The starting design was a 228-residue antibody Fv directed against an ATP cone domain-containing protein from Clostridium. All structures and binding effects described here were computed, and none was measured experimentally.

Target sequence: MKVVKKDHREESFQLEKLERSIENSARDIKLELNKSDLKLISRSVLKKITMIHGADGKTSSYEIIGVTVNVLKEDKFDIIIPSYLNLI

Starting design: VH: QVQLVQSGAEVKKPGASVKVSCKAFGYTFTDHFIHWVRQAPGQGLEWVGWILMDDGDTRYAQKFQGRVTMTRDTSISTAYMELSRLRSDDTAVYYCARLSQLLPADGFGYWGQGTMVTVSS VL: DIQMTQSPSSVSASVGDRVTIACQASQSIFNNLNWYQQRPGKAPQLLIYKSSFLQSGVPSRFSGSGSGTDFTLTINSLQPEDFATYYCQQNIRDPLTFGGGTKLEIK

Predicted structure:
């Protein structure tokens, strides 16, 4: 899976980068997620994106954000969403 | 149905190692974590760590770091926990456990029957 | 580490009674608390997850409530099979930690 940036550069999708982003967003509301939960959430995001585009497909940072919000809602971590979207 | 079946009881001397197995049935083994939890006689429950069956990634509680190794064999749907340099306070029942669903912050809905490890001189 | 404190450590009750067990976390865990039942010589069994959600197959006489640091397990109309030890557990932060247990005994 490749991520297309604003300047049209491509980079590989990185599970660890998504995990860090979610972890930081949770910490902003004083919620320290354990590592297995971070892996479950990030793997769910990648799985959904892969279902849309295929394993060798392309996505964007905007699509990753939208799918991540959906996964957080499904996984009952709605409380993280405002922080993840920089609304608080 | 989901079932976790563990290896039999072990008696060990201080300084030895023990390797406990946990064979999984009734689900896609590689989709899930296996957690290990121990319980000393008459005591509460203590988390040891987890292993992700897909890639073999692990995380251990700090007090076990350097003495515990978790592995798996996906061809036989089996997880392992090895604890080295055993001491008498490692005497406990060791459980493998799996989350009820592939959901974060879920509880342990499936447990093995437990493996008694006794460490005595 | 997040410490989990249960009270009481034991309780005696009769079939048909209502029993309440308390669990307190040393810091906020939001609603990330599980309850387990353990019979002697058996593995724990999950009753409640995320503070108040009943695990599939668990009777409706069990209920959970609370958020933040203070949590309660309630058993309405005790049955003979409910006499066991009960553990709370936080699952938000490593290391995962359990309460010390509450032994429920027949009066």
């Amino acid at each position: 899976m490749k991520v297309v940036k604003k300047d049209h550069r491509e980079e590989s999708f990185q599970l660890e980068k998504l995990e860090r982003s979610i972890e930081n967003s949770a910490r902003d509301i004083k919620l320290e997620l354990n590592k297995s939960d971070l892996k479950l959430i990030s793997r769910s995001v990648l799985k959904k994106i892969t279902m849309i585009h295929g394993a060798d497909g392309k996505t964007s940072s905007y699509e990753i954000i939208g799918v991540t919000v959906n996964v957080l809602k499904e996984d009952k971590f709605d409380i993280i969403i405002p922080s993840y979207l920089n609304l608080i | 149905q989901v079932q976790l079946v563990q290896s039999g009881a072990e008696v060990k001397k201080p300084g030895a190692s023990v390797k406990v197995s946990c064979k999984a049935f009734g689900y896609t083994f590689t989709d899930h974590f296996i957690h290990w939890v121990r319980q000393a006689p008459g005591q509460g429950l203590e988390w040891v760590g987890w292993i992700l069956m897909d890639d073999g990634d692990t995380r251990y509680a700090q007090k076990f770091q350097g003495r515990v190794t978790m592995t798996r064999d996906t061809s036989i749907s089996t997880a392992y926990m090895e604890l080295s340099r055993l001491r008498s306070d490692d005497t406990a029942v060791y459980y493998c456990a799996r989350l009820s669903q592939l959901l974060p912050a879920d509880g342990f809905g499936y447990w093995g029957q437990g493996t008694m490890v006794t460490v005595s001189s | 580490d997040i410490q989990m404190t249960q009270s009481p450590s034991s309780v005696s009750a009769s079939v048909g009674d209502r029993v309440t067990i308390a669990c307190q976390a040393s810091q906020s865990i939001f609603n990330n608390l599980n309850w387990y039942q353990q019979r002697p010589g058996k593995a724990p069994q999950l009753l409640i997850y995320k503070s108040s959600f009943l695990q599939s197959g668990v009777p409706s006489r069990f209920s959970g409530s609370g958020s933040g640091t203070d949590f309660t397990l309630t058993i309405n109309s005790l049955q003979p099979e409910d006499f066991a030890t009960y553990y709370c557990q936080q699952n938000i932060r490593d290391p995962l930690t359990f309460g010390g247990g509450t032994k429920l005994e027949i009066k």

Binder residues are marked HC (heavy chain) or LC (light chain), and residues without a chain label belong to the target. Numbering is sequential along each chain and follows no antibody convention.

HC F33 and HC W50 lay against a helical stretch of the target between K35 and L40. Nearby in CDR-H2, HC L52 rested on R43, HC D54 and HC D55 formed salt bridges with that arginine, and HC D57 paired with K39. CDR-H3 reached D37, I41, D75 and F77. The light chain met the loop spanning K30 to N34, along with K76, F77 and I79. Each candidate was compared with the reference, meaning the best design up to that point.

## Candidate 1

HC D54Y/P104S/D106T replaced an aspartate paired with R43, a proline packed against D37, I41, D75 and F77, and an aspartate with no steady target contact. For this combination, the model expected binding to fall sharply. No reliable pose emerged. Losing the salt bridge may have contributed, but the mutations could not be separated.

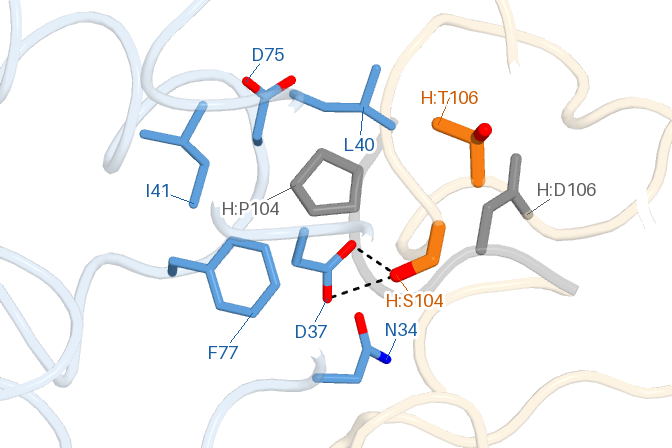
HC P104S/D106T near target D37, I41, D75 and F77, with old side chains gray, new ones orange and target residues blue. Throughout, dashed lines are the polar contacts of just the one model drawn; only those that persist from model to model count as bonds in the text.

## Candidate 2

HC P104S/A105T changed the same proline and the adjacent alanine, which touched F77 and hydrogen-bonded to D37 through its backbone. In silico, affinity declined relative to the reference. HC S104 made no lasting contact, HC T105 lay against D37, and LC K50 lost its hydrogen bond to K76. New CDR-H2 contacts with K39 apparently failed to offset the lost packing in this background.

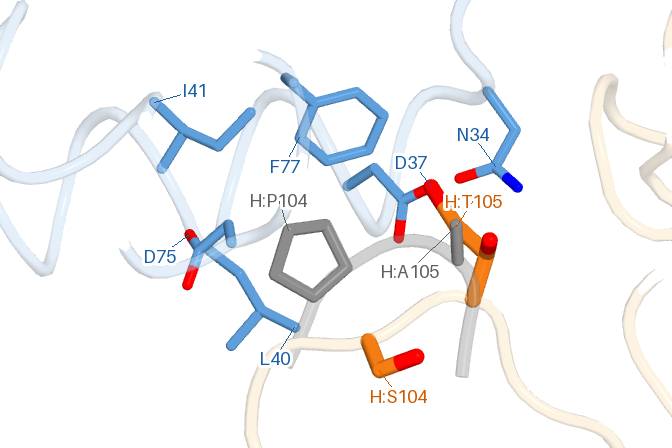
HC P104S/A105T with target D37, L40, I41, D75 and F77.

## Candidate 3

LC K50A/I92V removed a lysine hydrogen-bonded to the K76 backbone and shortened an isoleucine that touched L31 and F77 and shared a backbone hydrogen bond with N34. According to the structural model, the pair decreased binding. The complex could not be placed confidently, so lost contact from the smaller side chains was only a plausible explanation.

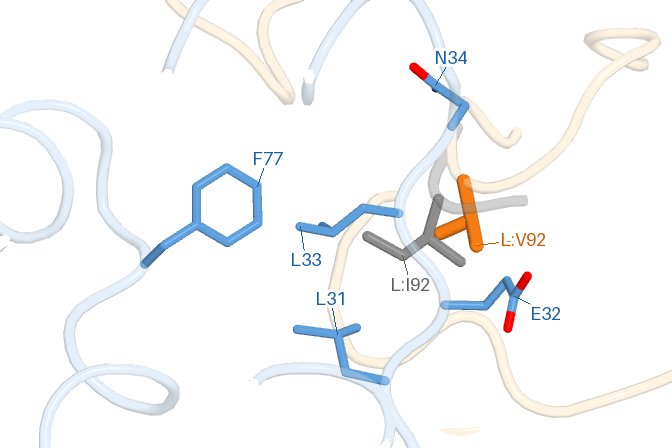
LC I92V with target L31, N34 and F77.

## Candidate 4

HC D55R reversed a charge paired with R43, while LC N32M replaced a residue that grazed L31 and F77. Predicted binding went down steeply, and no dependable pose was found. An arginine facing R43 would probably be repelled, although the methionine may also have mattered.

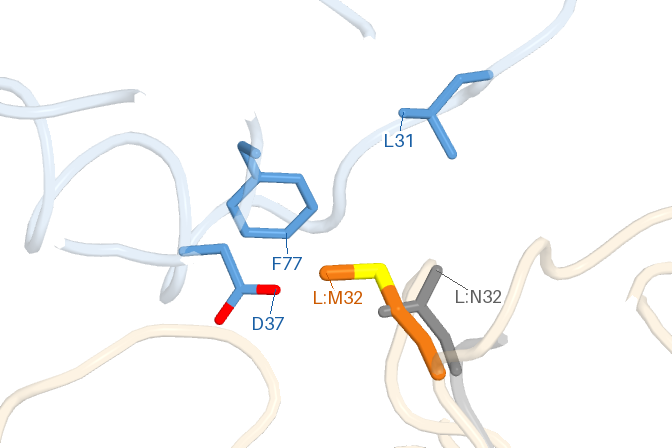
LC N32M, laid onto the earlier design's pose, with target L31, D37 and F77.

## Candidate 5

HC W50L/L52Q altered the tryptophan lying against K35, S36 and K39 and the leucine resting on R43. Set against the reference, the variant was predicted to bind far more weakly. Its pose was uncertain, but leucine probably could not replace the broad surface that tryptophan offered the helix.

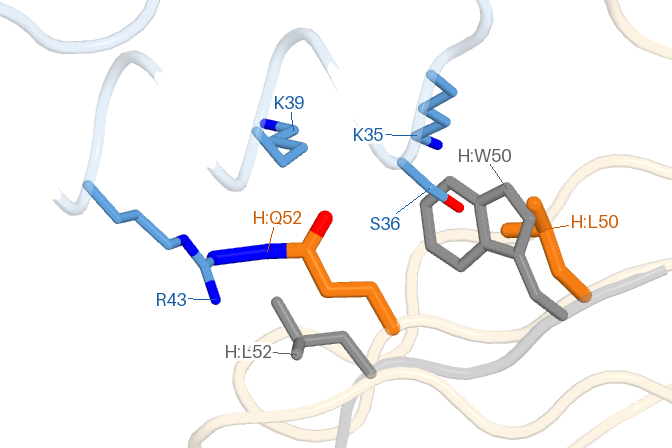
HC W50L/L52Q with target K35, S36, K39 and R43.

## Candidate 6

HC R59F/P104I and LC N91E changed an arginine at the edge of K35, the proline packed between D37 and F77, and an asparagine whose backbone bonded to N34. Put simply, the modelled binder held the target much less tightly. No trustworthy contacts were available to explain why.

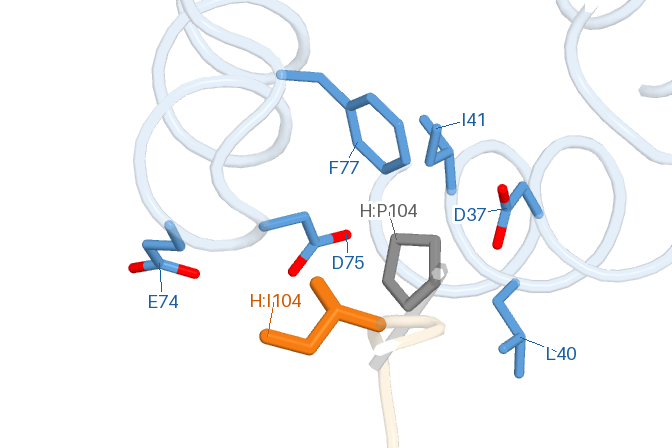
HC P104I with target D37, I41, D75 and F77.

## Candidate 7

HC P104N and LC F30L/D94N replaced that proline, a phenylalanine set against K30, L31 and I79, and an aspartate that brushed N34 and K35. The model expected binding to drop substantially and gave no settled pose. Loss of the aromatic ring was one possible cause.

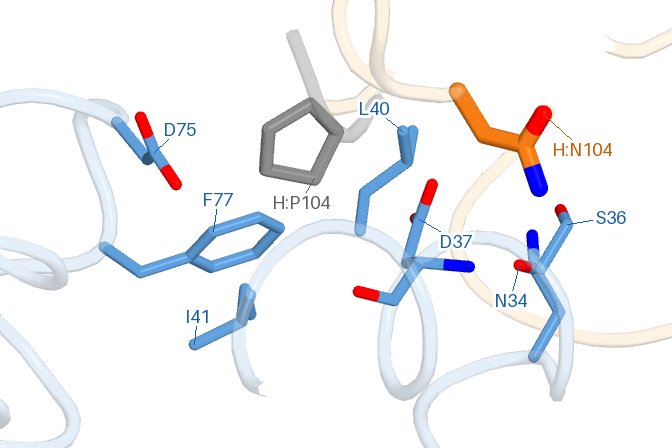
HC P104N, laid onto the earlier design's pose, with target D37, I41, D75 and F77.

## Candidate 8

HC L52D/D106T made the leucine on R43 acidic and neutralized an aspartate that lacked steady target contact. Computed affinity improved over the reference, and both mutations were carried forward.

HC D52 formed salt bridges with K39 and R43, and HC D55 also paired with K39, while HC W50 lost its contact with that lysine. HC T106 still had no regular partner. The gain therefore probably came from placing a carboxylate between basic side chains one helical turn apart, although an indirect effect of HC D106T could not be excluded.

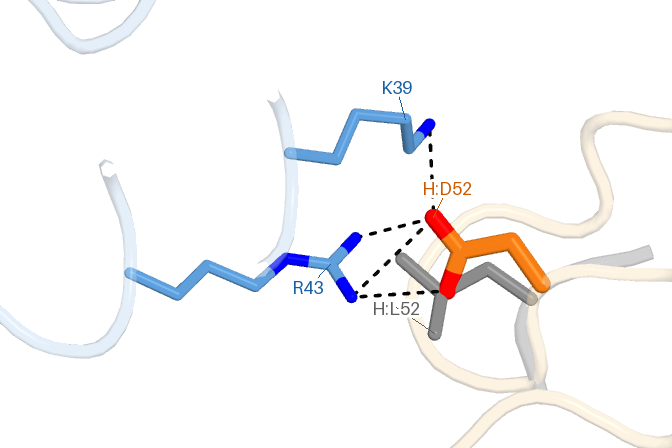
HC L52D with target K39 and R43.

## Candidate 9

HC F33Q replaced the ring covering S36, K39 and L40, and LC K50Y replaced the lysine that bonded to the K76 backbone and lay along K76 and F77. According to the structural model, these mutations greatly decreased binding. The pose was unresolved. Polar glutamine may have been a poor partner for L40, and losing the lysine may have added to the cost.

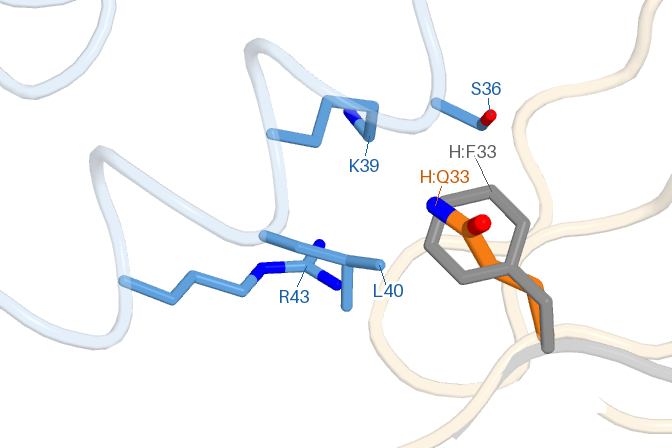
HC F33Q with target S36, K39, L40 and R43.

## Candidate 10

HC D57R reversed a charge now paired with K35 and K39, and LC N91Y enlarged the residue whose backbone bonded to N34. Predicted binding went down markedly, with no credible pose. Repulsion from the target lysines and crowding by the tyrosine were both reasonable explanations.

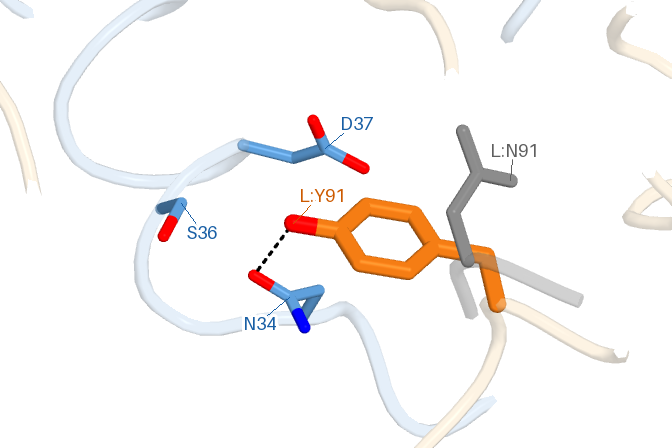
LC N91Y with target N34, S36 and D37.

## Candidate 11

HC L102E/P104N changed a leucine that skimmed L40 and K47 and the proline contacting D37, L40, I41, D75 and F77. Variant and reference were predicted to bind about equally, so the reference was kept. HC E102 formed a salt bridge with K47, whereas HC N104 touched only D75. The new charge pair may have balanced the lost packing.

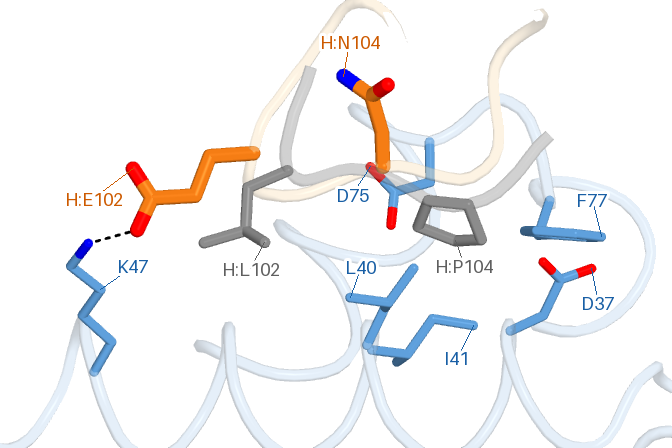
HC L102E/P104N with target D37, L40, K47, D75 and F77.

## Candidate 12

LC F30Y/R93K made conservative changes to the phenylalanine on K30, L31 and I79 and the arginine on E32. In short, the modelled binder held the target about as before, and neither mutation was retained. LC Y30 kept contact with L31, LC K93 only grazed N34, and HC L103 left D75. An added hydrogen bond from the LC I92 backbone to N34 may have compensated.

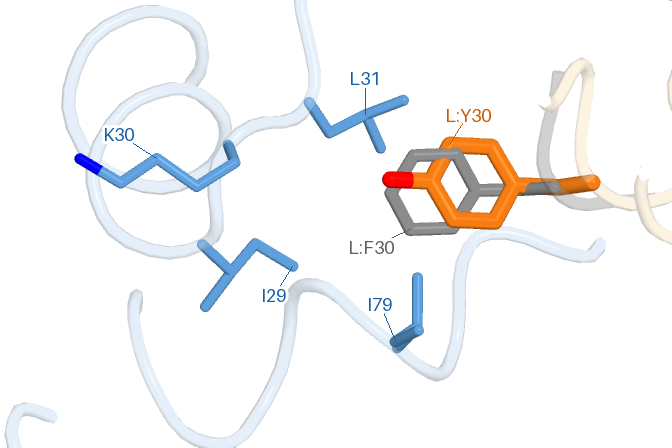
LC F30Y with target I29, K30, L31 and I79.

## Candidate 13

HC L102V shortened the leucine bordering L40 and K47, and LC N91T replaced the asparagine bonded through its backbone to N34. The model expected binding to rise, and this candidate became the reference. LC T91 preserved the backbone bond, HC V102 lightly touched L40, and HC P104 lost contact with F77. These contacts did not explain the gain.

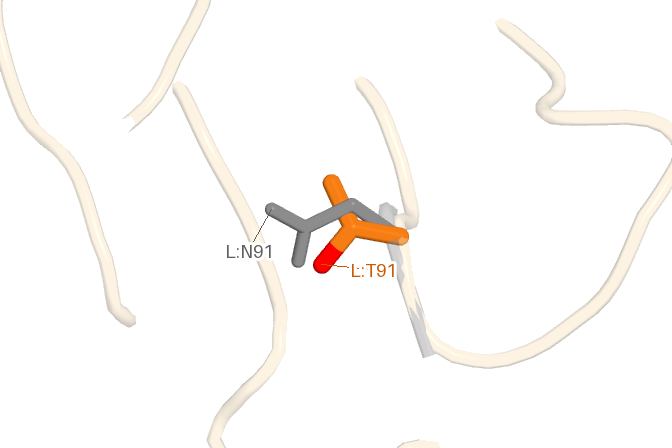
LC N91T, with no target residue close enough to be drawn.

## Candidate 14

LC F30R/Y49H replaced the ring on K30, L31 and I79 and a framework tyrosine without steady target contact. In silico, affinity fell below that of the reference. LC R30 scarcely reached L31 and I79, and LC H49 made no stable contact. A flexible, charged side chain probably covered this hydrophobic patch less well than an aromatic ring.

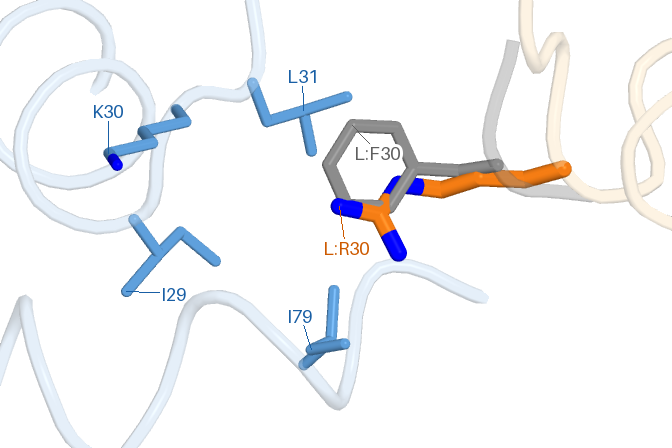
LC F30R with target I29, K30, L31 and I79.

## Candidate 15

HC V102D/P104S/A105T changed the valine grazing L40, the proline on D37, L40, I41 and D75, and the alanine now touching D75 and K76. According to the structural model, the combination increased binding, and it became the reference.

HC S104 hydrogen-bonded to D75, HC T105 fitted against D37, L40 and D75, and HC L103 moved from D75 to R43, S44 and K47. HC D102 had no steady contact itself. The loop appeared to have settled differently on the target. Because HC P104S/A105T had been unfavorable in candidate 2, its effect probably depended on HC D102, the mutations retained since then, or both.

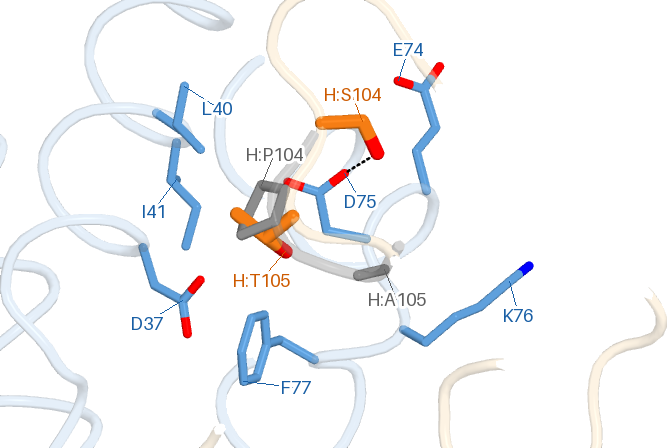
HC P104S/A105T with target D37, L40, D75 and K76.

## Candidate 16

HC D54Y replaced an aspartate that lay against R43 and formed a salt bridge with it, while LC S52D changed a serine with no stable target contact. Predicted binding went down. HC Y54 still touched R43 but lacked the charge pair, LC D52 found no partner, and HC L103 lost its contacts with R43, S44 and K47. This suggested that packing alone could not substitute for a carboxylate here, in keeping with candidate 1.

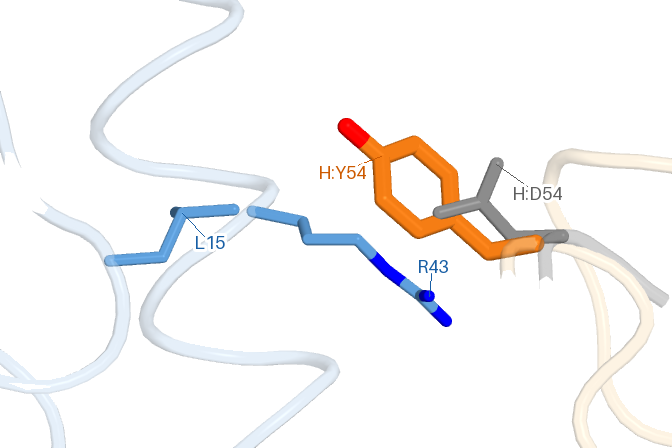
HC D54Y with target L15 and R43.

## Candidate 17

HC L103S replaced the leucine on R43, S44 and K47, and LC F30L replaced the phenylalanine on K30, L31 and I79. Compared with the reference, the variant was predicted to bind far more weakly. HC S103 shifted to D75, and LC L30 only brushed L31. HC S104 traded its D75 hydrogen bond for one to D37, and HC T105 left D37 and L40. New hydrogen bonds from HC T105 and LC K50 to the target backbone apparently could not make up for the packing lost by both chains.

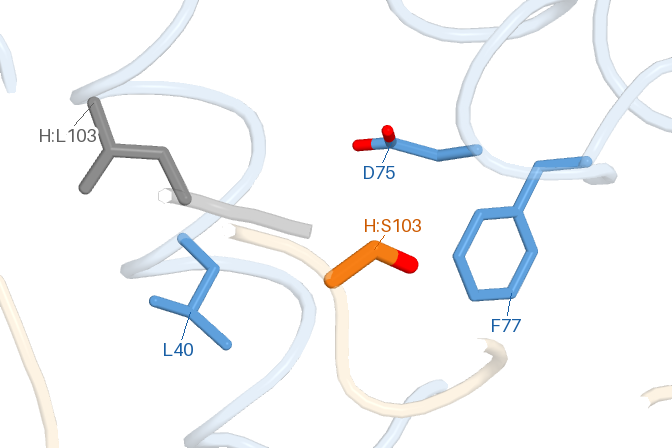
HC L103S, with the old binder laid onto the new pose, beside target L40, D75 and F77.

## Final design and target preferences

Candidate 15 was the best design overall, carrying HC L52D/L102D/P104S/A105T/D106T and LC N91T relative to the start. It was predicted to bind far better than the starting design, and its interface was modelled with confidence.

Final design: VH: QVQLVQSGAEVKKPGASVKVSCKAFGYTFTDHFIHWVRQAPGQGLEWVGWIDMDDGDTRYAQKFQGRVTMTRDTSISTAYMELSRLRSDDTAVYYCARLSQDLSTTGFGYWGQGTMVTVSS VL: DIQMTQSPSSVSASVGDRVTIACQASQSIFNNLNWYQQRPGKAPQLLIYKSSFLQSGVPSRFSGSGSGTDFTLTINSLQPEDFATYYCQQTIRDPLTFGGGTKLEIK

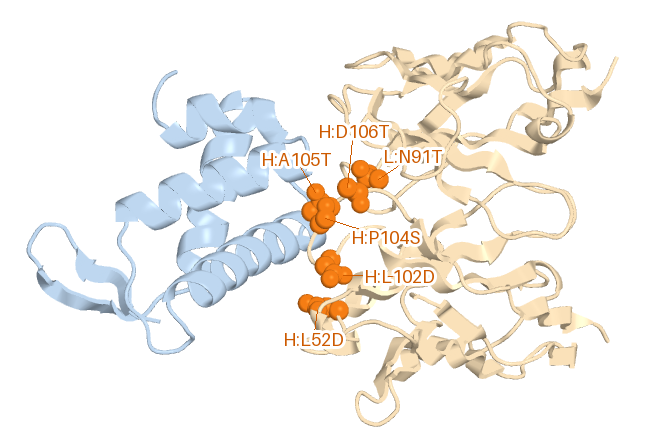
The final complex, with the target pale blue, the binder pale orange and side chains that differ from the start as orange spheres.

The predictions favored an acidic heavy-chain surface facing the target's basic helix. Aspartates at HC 52, 54, 55 and 57 engaged K35, K39 and R43, and HC D31 paired with K47. Alongside these charges, the preferred designs kept aromatic rings at HC 33 and HC 50. The patch around L31 and I79 also appeared to need a ring at LC 30, where tyrosine was tolerated but candidates carrying leucine or arginine fared worse. LC I92 packed against L31, LC K50 lay along K76 and F77, and LC T91 bonded to N34 through its backbone.

In CDR-H3, the favored arrangement combined hydrophobic HC L103 against the helix with small hydroxyl-bearing residues at HC 104 and HC 105 near D37 and D75. That preference depended on context: replacing HC P104 was tolerated only in later backgrounds that also had an acidic residue at HC 102.

The predictions argued against placing arginine at HC 55 or HC 57, removing the charge at HC 54, replacing LC K50, enlarging LC 91, or shrinking the aromatic and aliphatic residues at the interface. Since every candidate combined mutations, these position-by-position preferences remained inferences.